Side-chain requirements of a minibinder against a hydrogenase maturation protease

The site on this hydrogenase maturation protease from Actinomycetota posed a mixed chemical problem. A binder had to pair with an exposed strand (G76 to F81) and cover its hydrophobic I78, F79 and F81, while accommodating the charges of E74, R80 and R144 nearby.

Target sequence: MNSRQKPKITVLGIGNTLMGDDGVGAAVVRDLSAEIDEPNVTMIVGETAGMGLVKHFRDSDIVIVVDSIATEAEPGTIFRFNPDEAGVLNLRSNNIHGMGVAYLVTNARLTGANPEVIVFGVQVGDVRPRDSELTPPVATAARRVCQLVLDELHSLNV

Starting minibinder, 65 residues: PRIETRPRVTPMPDNELLIEVDALNLDTGAFVRPERQFPADEISPEEVEEVVEELKRNGRAFVAQ

Co-folded model of the target and the binder:
Amino acid sequence: MNSRQKPKITVLGIGNTLMGDDGVGAAVVRDLSAEIDEPNVTMIVGETAGMGLVKHFRDSDIVIVVDSIATEAEPGTIFRFNPDEAGVLNLRSNNIHGMGVAYLVTNARLTGANPEVIVFGVQVGDVRPRDSELTPPVATAARRVCQLVLDELHSLNV
Amino acid sequence: PRIETRPRVTPMPDNELLIEVDALNLDTGAFVRPERQFPADEISPEEVEEVVEELKRNGRAFVAQ
Repeated sequence: MNSRQKPKITVLGIGNTLMGDDGVGAAVVRDLSAEIDEPNVTMIVGETAGMGLVKHFRDSDIVIVVDSIATEAEPGTIFRFNPDEAGVLNLRSNNIHGMGVAYLVTNARLTGANPEVIVFGVQVGDVRPRDSELTPPVATAARRVCQLVLDELHSLNV
Repeated sequence: PRIETRPRVTPMPDNELLIEVDALNLDTGAFVRPERQFPADEISPEEVEEVVEELKRNGRAFVAQ
């Protein structure tokens, strides 16, 4: 059979679900996982950035990251960006053990891989330790990011 | 740094209003699109302009790093 191969896509939600709005990435990806069943799309919740996440950057053509972000913006502000160009150090997943998005991309490239990476960062409001309940503006943003990710997948898979 | 911003205000389904700003650093090529969404009956035209200016500031700061 001679058919056009689809890109291998990972959608990665990062965040600590016990730290309030820091769980927004995990919440988005869990919601999307209930709605997406495509063989070329892998949905990953990475509550801790660990060595197992490098393989997704190495082995995928495209990685879509959903994470919380800390800037001067109002809670619920959504940033869409390429982590090579700006802003990656504002991501809350930037782990002191060096496994944040910047590290993962760099390590994939050292092996010869060059995934396209798209980040959706959601500005947090309240990250005090508690259950994974999001503040109202961040919950609204999470629903919007779900749609933004679906739009990206549609444009990439069509 | 030379940073260009382009705002966009879009009516959405269910009486929502989407406010976006594209921010491009012309010197580095860095790009970001900050956005916020509101129920249309909960935001005045003056408040929309305030959010546009806020998002311009957020975008400029983001791509200047």

In the starting model, the binder's third strand made backbone hydrogen bonds from R33 to target R80 and from E35 to target I78, and its helix laid F62 against target F79 and F81. All structures were predicted, and every effect was computed by comparing modelled interfaces rather than measured. Each variant was built on, and compared with, the best design so far, the incumbent.

The first variant combined E35Y and F62W and was predicted to strengthen binding. On the third strand, Y35 kept the backbone bond and packing with target I78, but traded a salt bridge to target R144 for contact with R80 and L148. Binder Q37 now engaged target T140 and R144. On the helix, W62 still covered target I69, F79 and F81, and exchanged A86 and G87 for N90, including a backbone hydrogen bond. The larger rings plausibly buried more surface, although neither could be credited alone. Both were carried forward.

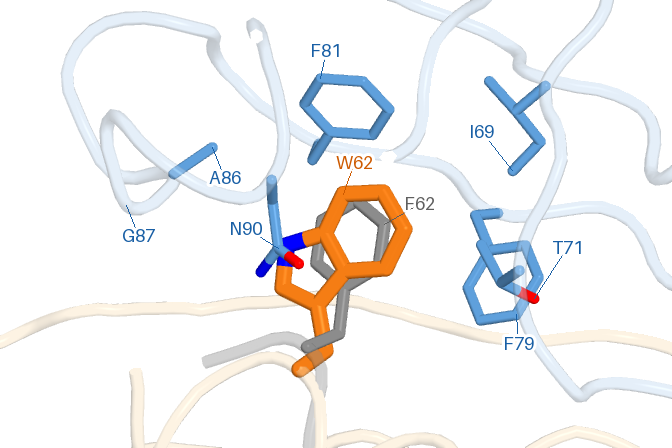
F62W near target I69, F79, F81 and N90, with the old side chain gray, the new one orange and target residues blue. Here and below, any dashes link polar atoms that lie close in one sampled model; the description keeps to bonds found in a majority of the models.

F31D, on the third strand, was also computed to be favorable and joined the incumbent. F31 had only grazed target F81 and E85, and D31 similarly grazed F81 and N82. The contacts did not explain the gain, though a largely unused hydrophobic ring may have been better replaced by a group suited to water.

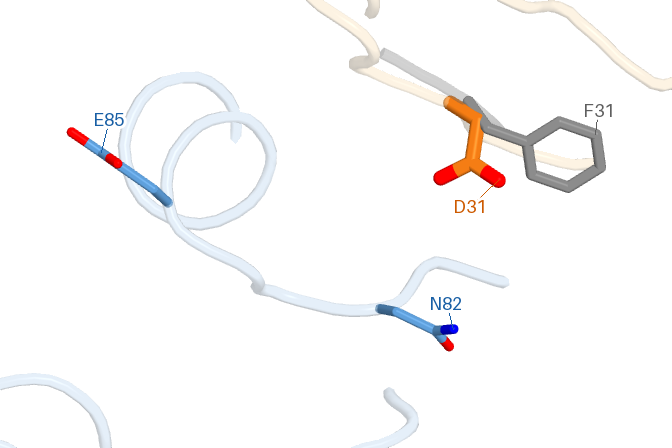
F31D beside target N82 and E85.

Y35E with W62V gave a far poorer predicted binder, for which no reliable pose emerged. The pair removed both the ring over target I78 and L148 and the ring over F79 and F81. Neither glutamate nor the small valine would be expected to cover as much hydrophobic surface.

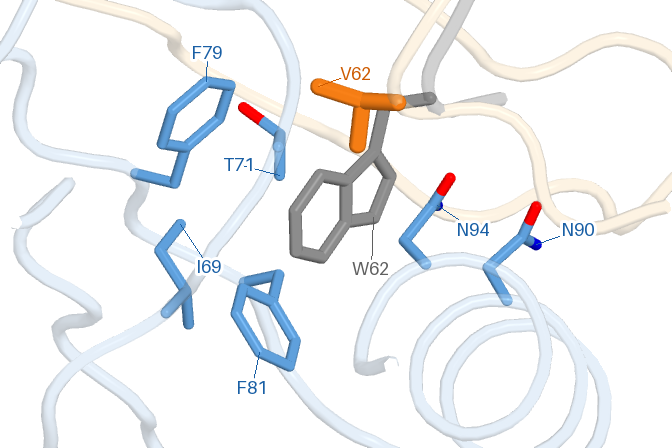
W62V, superimposed on the incumbent's pose, near target F79, F81 and N90.

The helix mutations E54Q and W62F left predicted binding essentially unchanged, and the incumbent stood. Q54 removed a negative charge near target E74. F62 retained the tryptophan's contacts and added target N94, while binder Q65 gained a hydrogen bond to target S93. Phenylalanine thus appeared adequate at 62, unless the two mutations offset each other.

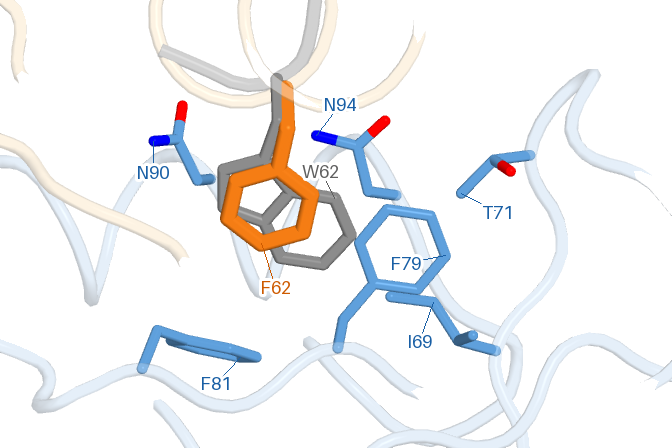
W62F among target I69, F79, F81, N90 and N94.

With L18I and R33Q, the modelled interaction got weaker. On the second strand, I18 hardly reached target R144, against which leucine had packed, and binder M12 also lost that contact. Q33 kept the backbone bond to target R80 and removed a like-charge pairing, and binder E16 formed a salt bridge with target R144. These apparent electrostatic gains may have been outweighed by the lost packing.

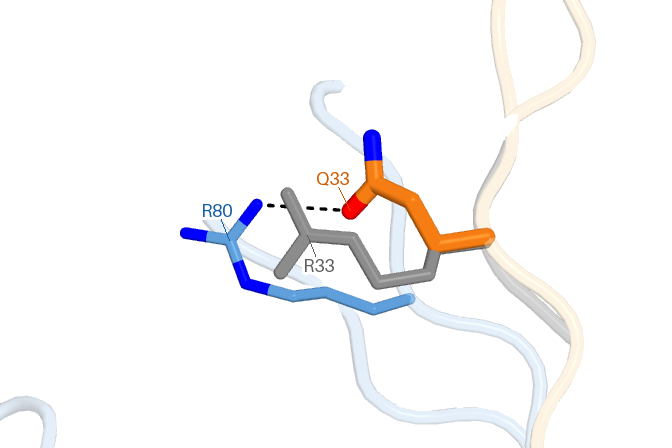
R33Q opposite target R80.

R33F alone was predicted to impair binding severely. The pose shifted, and the backbone at 33 bonded to target I78 instead of R80. Binder Y35 lost target L148, and binder Q37 lost its bond to the backbone of target T140. The ring seemed to disturb the strand register, which both arginine and glutamine had preserved.

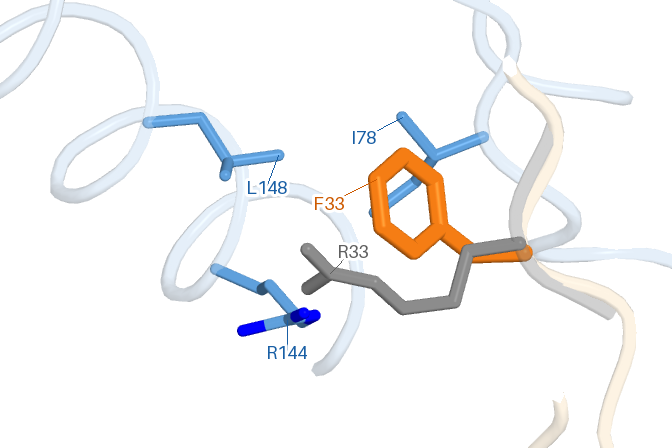
R33F near target I78, R144 and L148, with the incumbent laid onto the variant's pose.

Q37L with L55A was computed to be strongly unfavorable and yielded no dependable pose. The Q37 amide had hydrogen-bonded to target R144 and the T140 backbone, which a leucine side chain cannot do. L55 had only brushed target T77, but shortening it could have loosened the binder's own helix packing, so the cause remained unresolved.

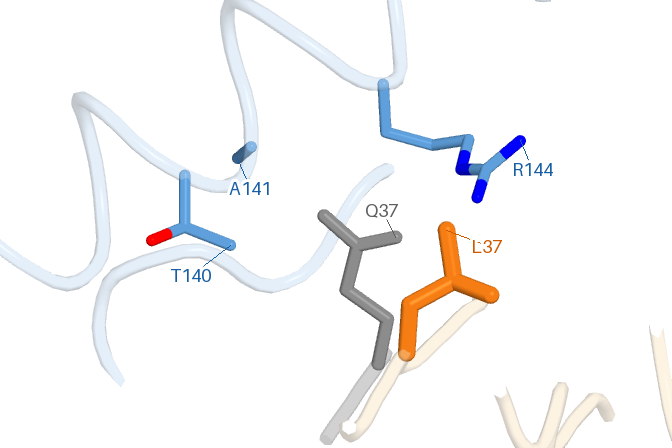
Q37L beside target T140, A141 and R144.

E54D was predicted to weaken binding. The shorter acid withdrew from target E74 and made no persistent contact. Separating like charges should have helped, so the contacts offered little explanation; aspartate's lower helix propensity was one possibility.

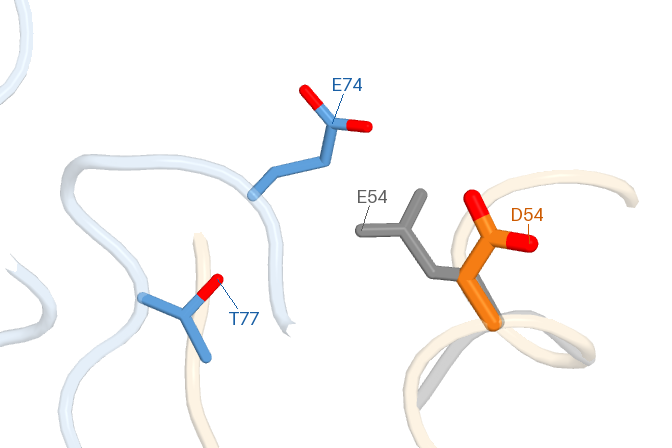
E54D near target E74 and T77.

Combining L18F and A30G also produced a poorer predicted binder. F18 kept the packing on target R144 and reached L148, while G30, on the third strand, lost a marginal contact with target N90. Glycine may have made the strand too flexible, or the ring may have fitted poorly despite its added contact.

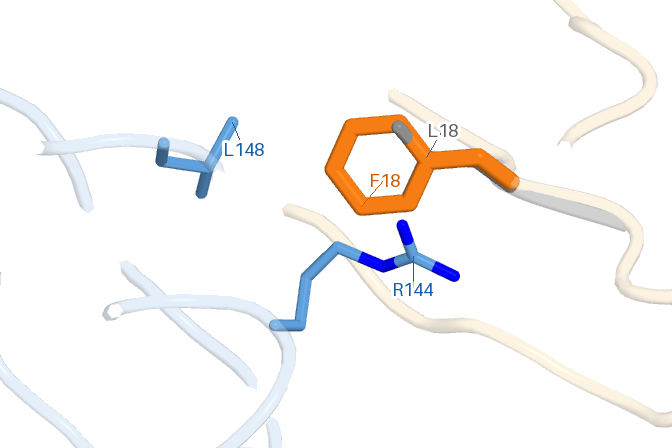
F18 from the L18F mutation, beside target R144 and L148.

V63T, in the helix, weakened the modelled interaction. Valine had only skimmed target N90, and threonine made no lasting contact. So small an interface change did not clearly account for the result.

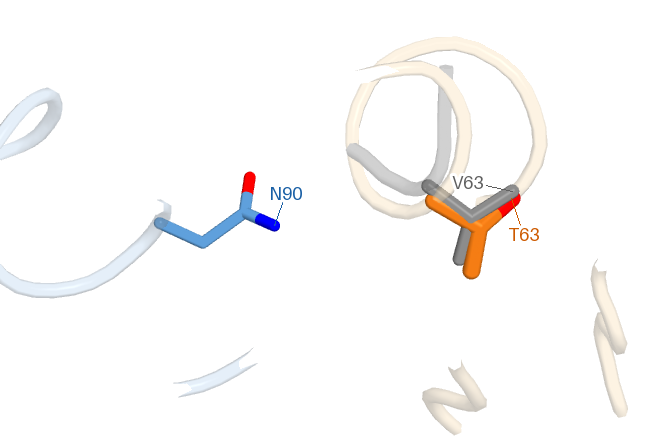
V63T near target N90.

Y35E with W62F, which restored both starting residues, was predicted to impair binding sharply and left the pose undetermined. Because F62 had been tolerated alongside Q54, the likelier cause was the loss of Y35 packing on target I78, R80 and L148.

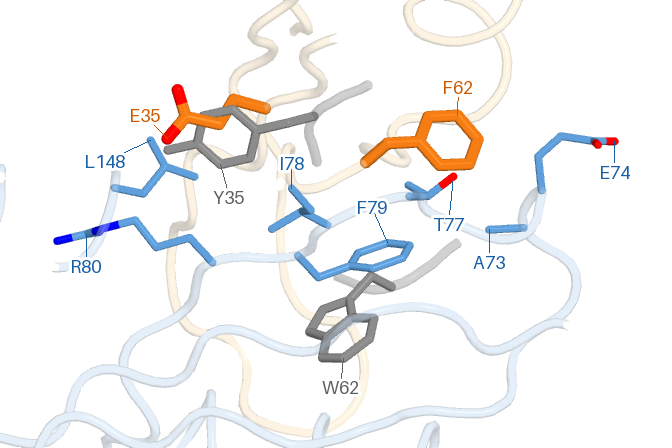
W62F and Y35E, superimposed on the incumbent's pose, near target I78, F79, R80 and L148.

V63Y made no appreciable difference to predicted binding and was not retained. Y63 found no steady target partner, and binder Q65 lost a hydrogen bond to target N94. Since tyrosine, like threonine, gave up the light touch on target N90, that contact was unlikely to explain the V63T result.

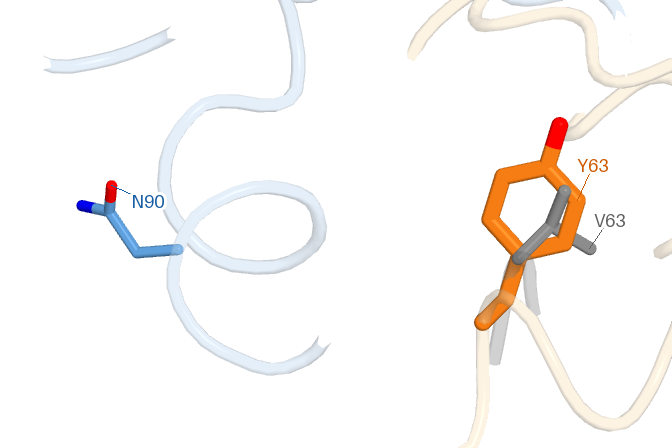
V63Y near target N90.

Y35Q with W62F was a much poorer predicted binder. Q35 kept the backbone bond and packing with target I78 and hydrogen-bonded to R144, but lost R80 and L148. F62 contacted only target F79 and F81, and binder Q37 lost target T140. A new polar bond apparently could not replace the ring at 35, although the second mutation may have contributed.

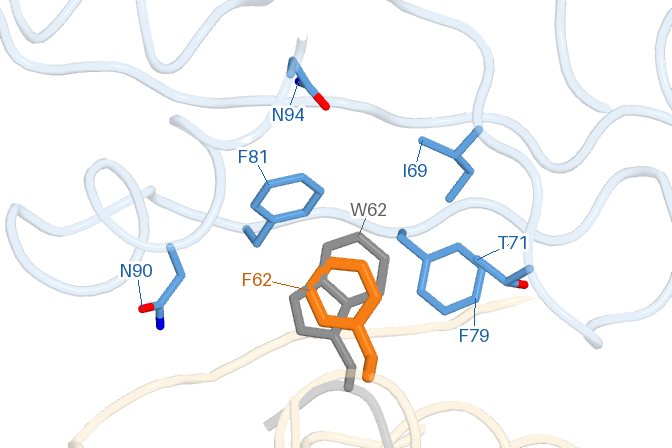
W62F near target F79, F81 and N90.

P34D, on the third strand, was computed to be highly unfavorable, and the binder could not be placed with confidence. Proline had packed on target F79. Aspartate would set a charge against that ring, probably at a high cost in lost hydration.

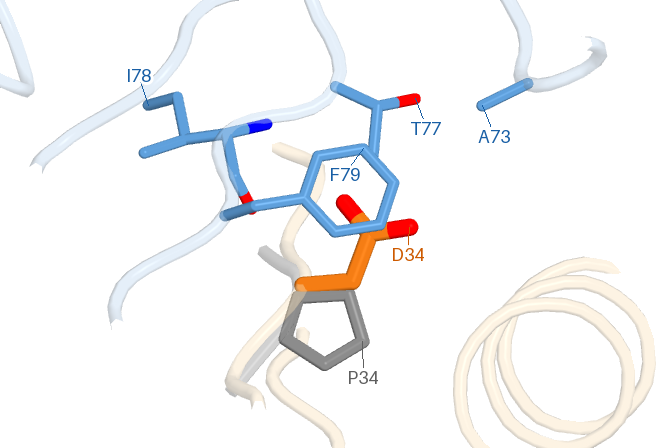
P34D, superimposed on the incumbent's pose, near target T77, I78 and F79.

Y35F was predicted to weaken binding greatly, although it removed only a hydroxyl. F35 still bonded to the target I78 backbone and packed on I78 and L148, but lost R80. Binder M12 and L18 lost target R144, and binder Q37 lost its bond to target T140. The hydroxyl had no identified hydrogen bond, so its role was uncertain; it may have suited the polar surroundings of the two target arginines.

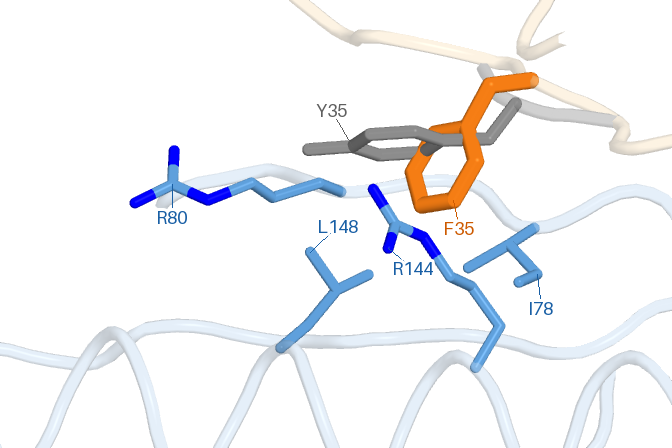
Y35F among target I78, R80, R144 and L148.

P34L was predicted to improve binding and became the incumbent. Leucine packed on target F79 as proline had, and the gain came despite lost contacts from binder M12, R36 and Q37 to target R144, E74 and T140, respectively. Leucine may have covered F79 more fully or allowed a more regular strand than proline's constrained backbone.

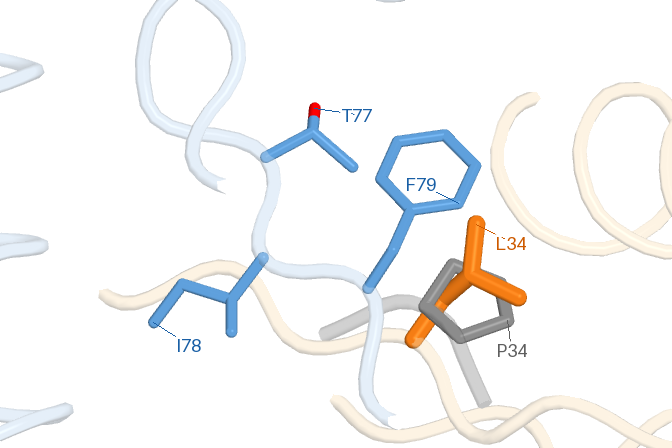
P34L beside target T77, I78 and F79.

The best design carried F31D, P34L, E35Y and F62W. It was a far better predicted binder than the starting design, and its interface was modelled with confidence.

Final sequence: PRIETRPRVTPMPDNELLIEVDALNLDTGADVRLYRQFPADEISPEEVEEVVEELKRNGRAWVAQ

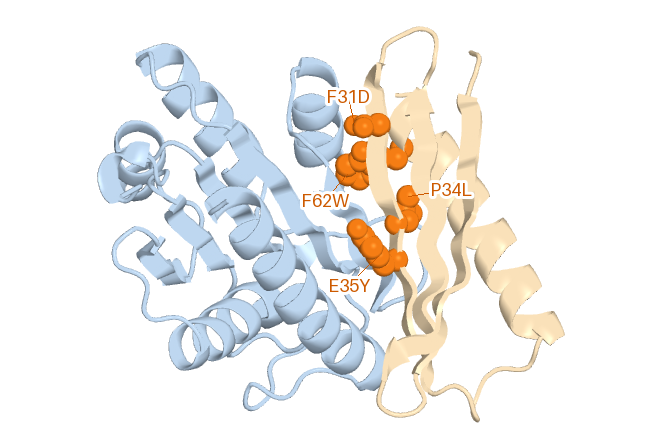
The final complex, with the target pale blue, the binder pale orange and side chains that differ from the start as orange spheres.

Overall, the predictions favored a binder strand paired through positions 33 and 35 with target R80 and I78, and hydrophobic cover for target F79 and F81 from V32, L34 and an aromatic residue at 62, where tryptophan was retained and phenylalanine appeared workable. Position 35 called specifically for tyrosine, over target I78 and L148. Binder L18 and Q37 supplied packing and a hydrogen bond at target R144, though neither was varied alone. At the margin, aspartate was preferred to phenylalanine at 31.

The predictions disfavored aspartate at 34 or 54, phenylalanine at 33 or 35, threonine at 63, and variants that replaced Y35 with glutamate or glutamine. Removing like-charge pairs at target E74 and R80 brought no computed benefit in the variants tried, so shape, packing and strand register appeared to matter more than charge matching.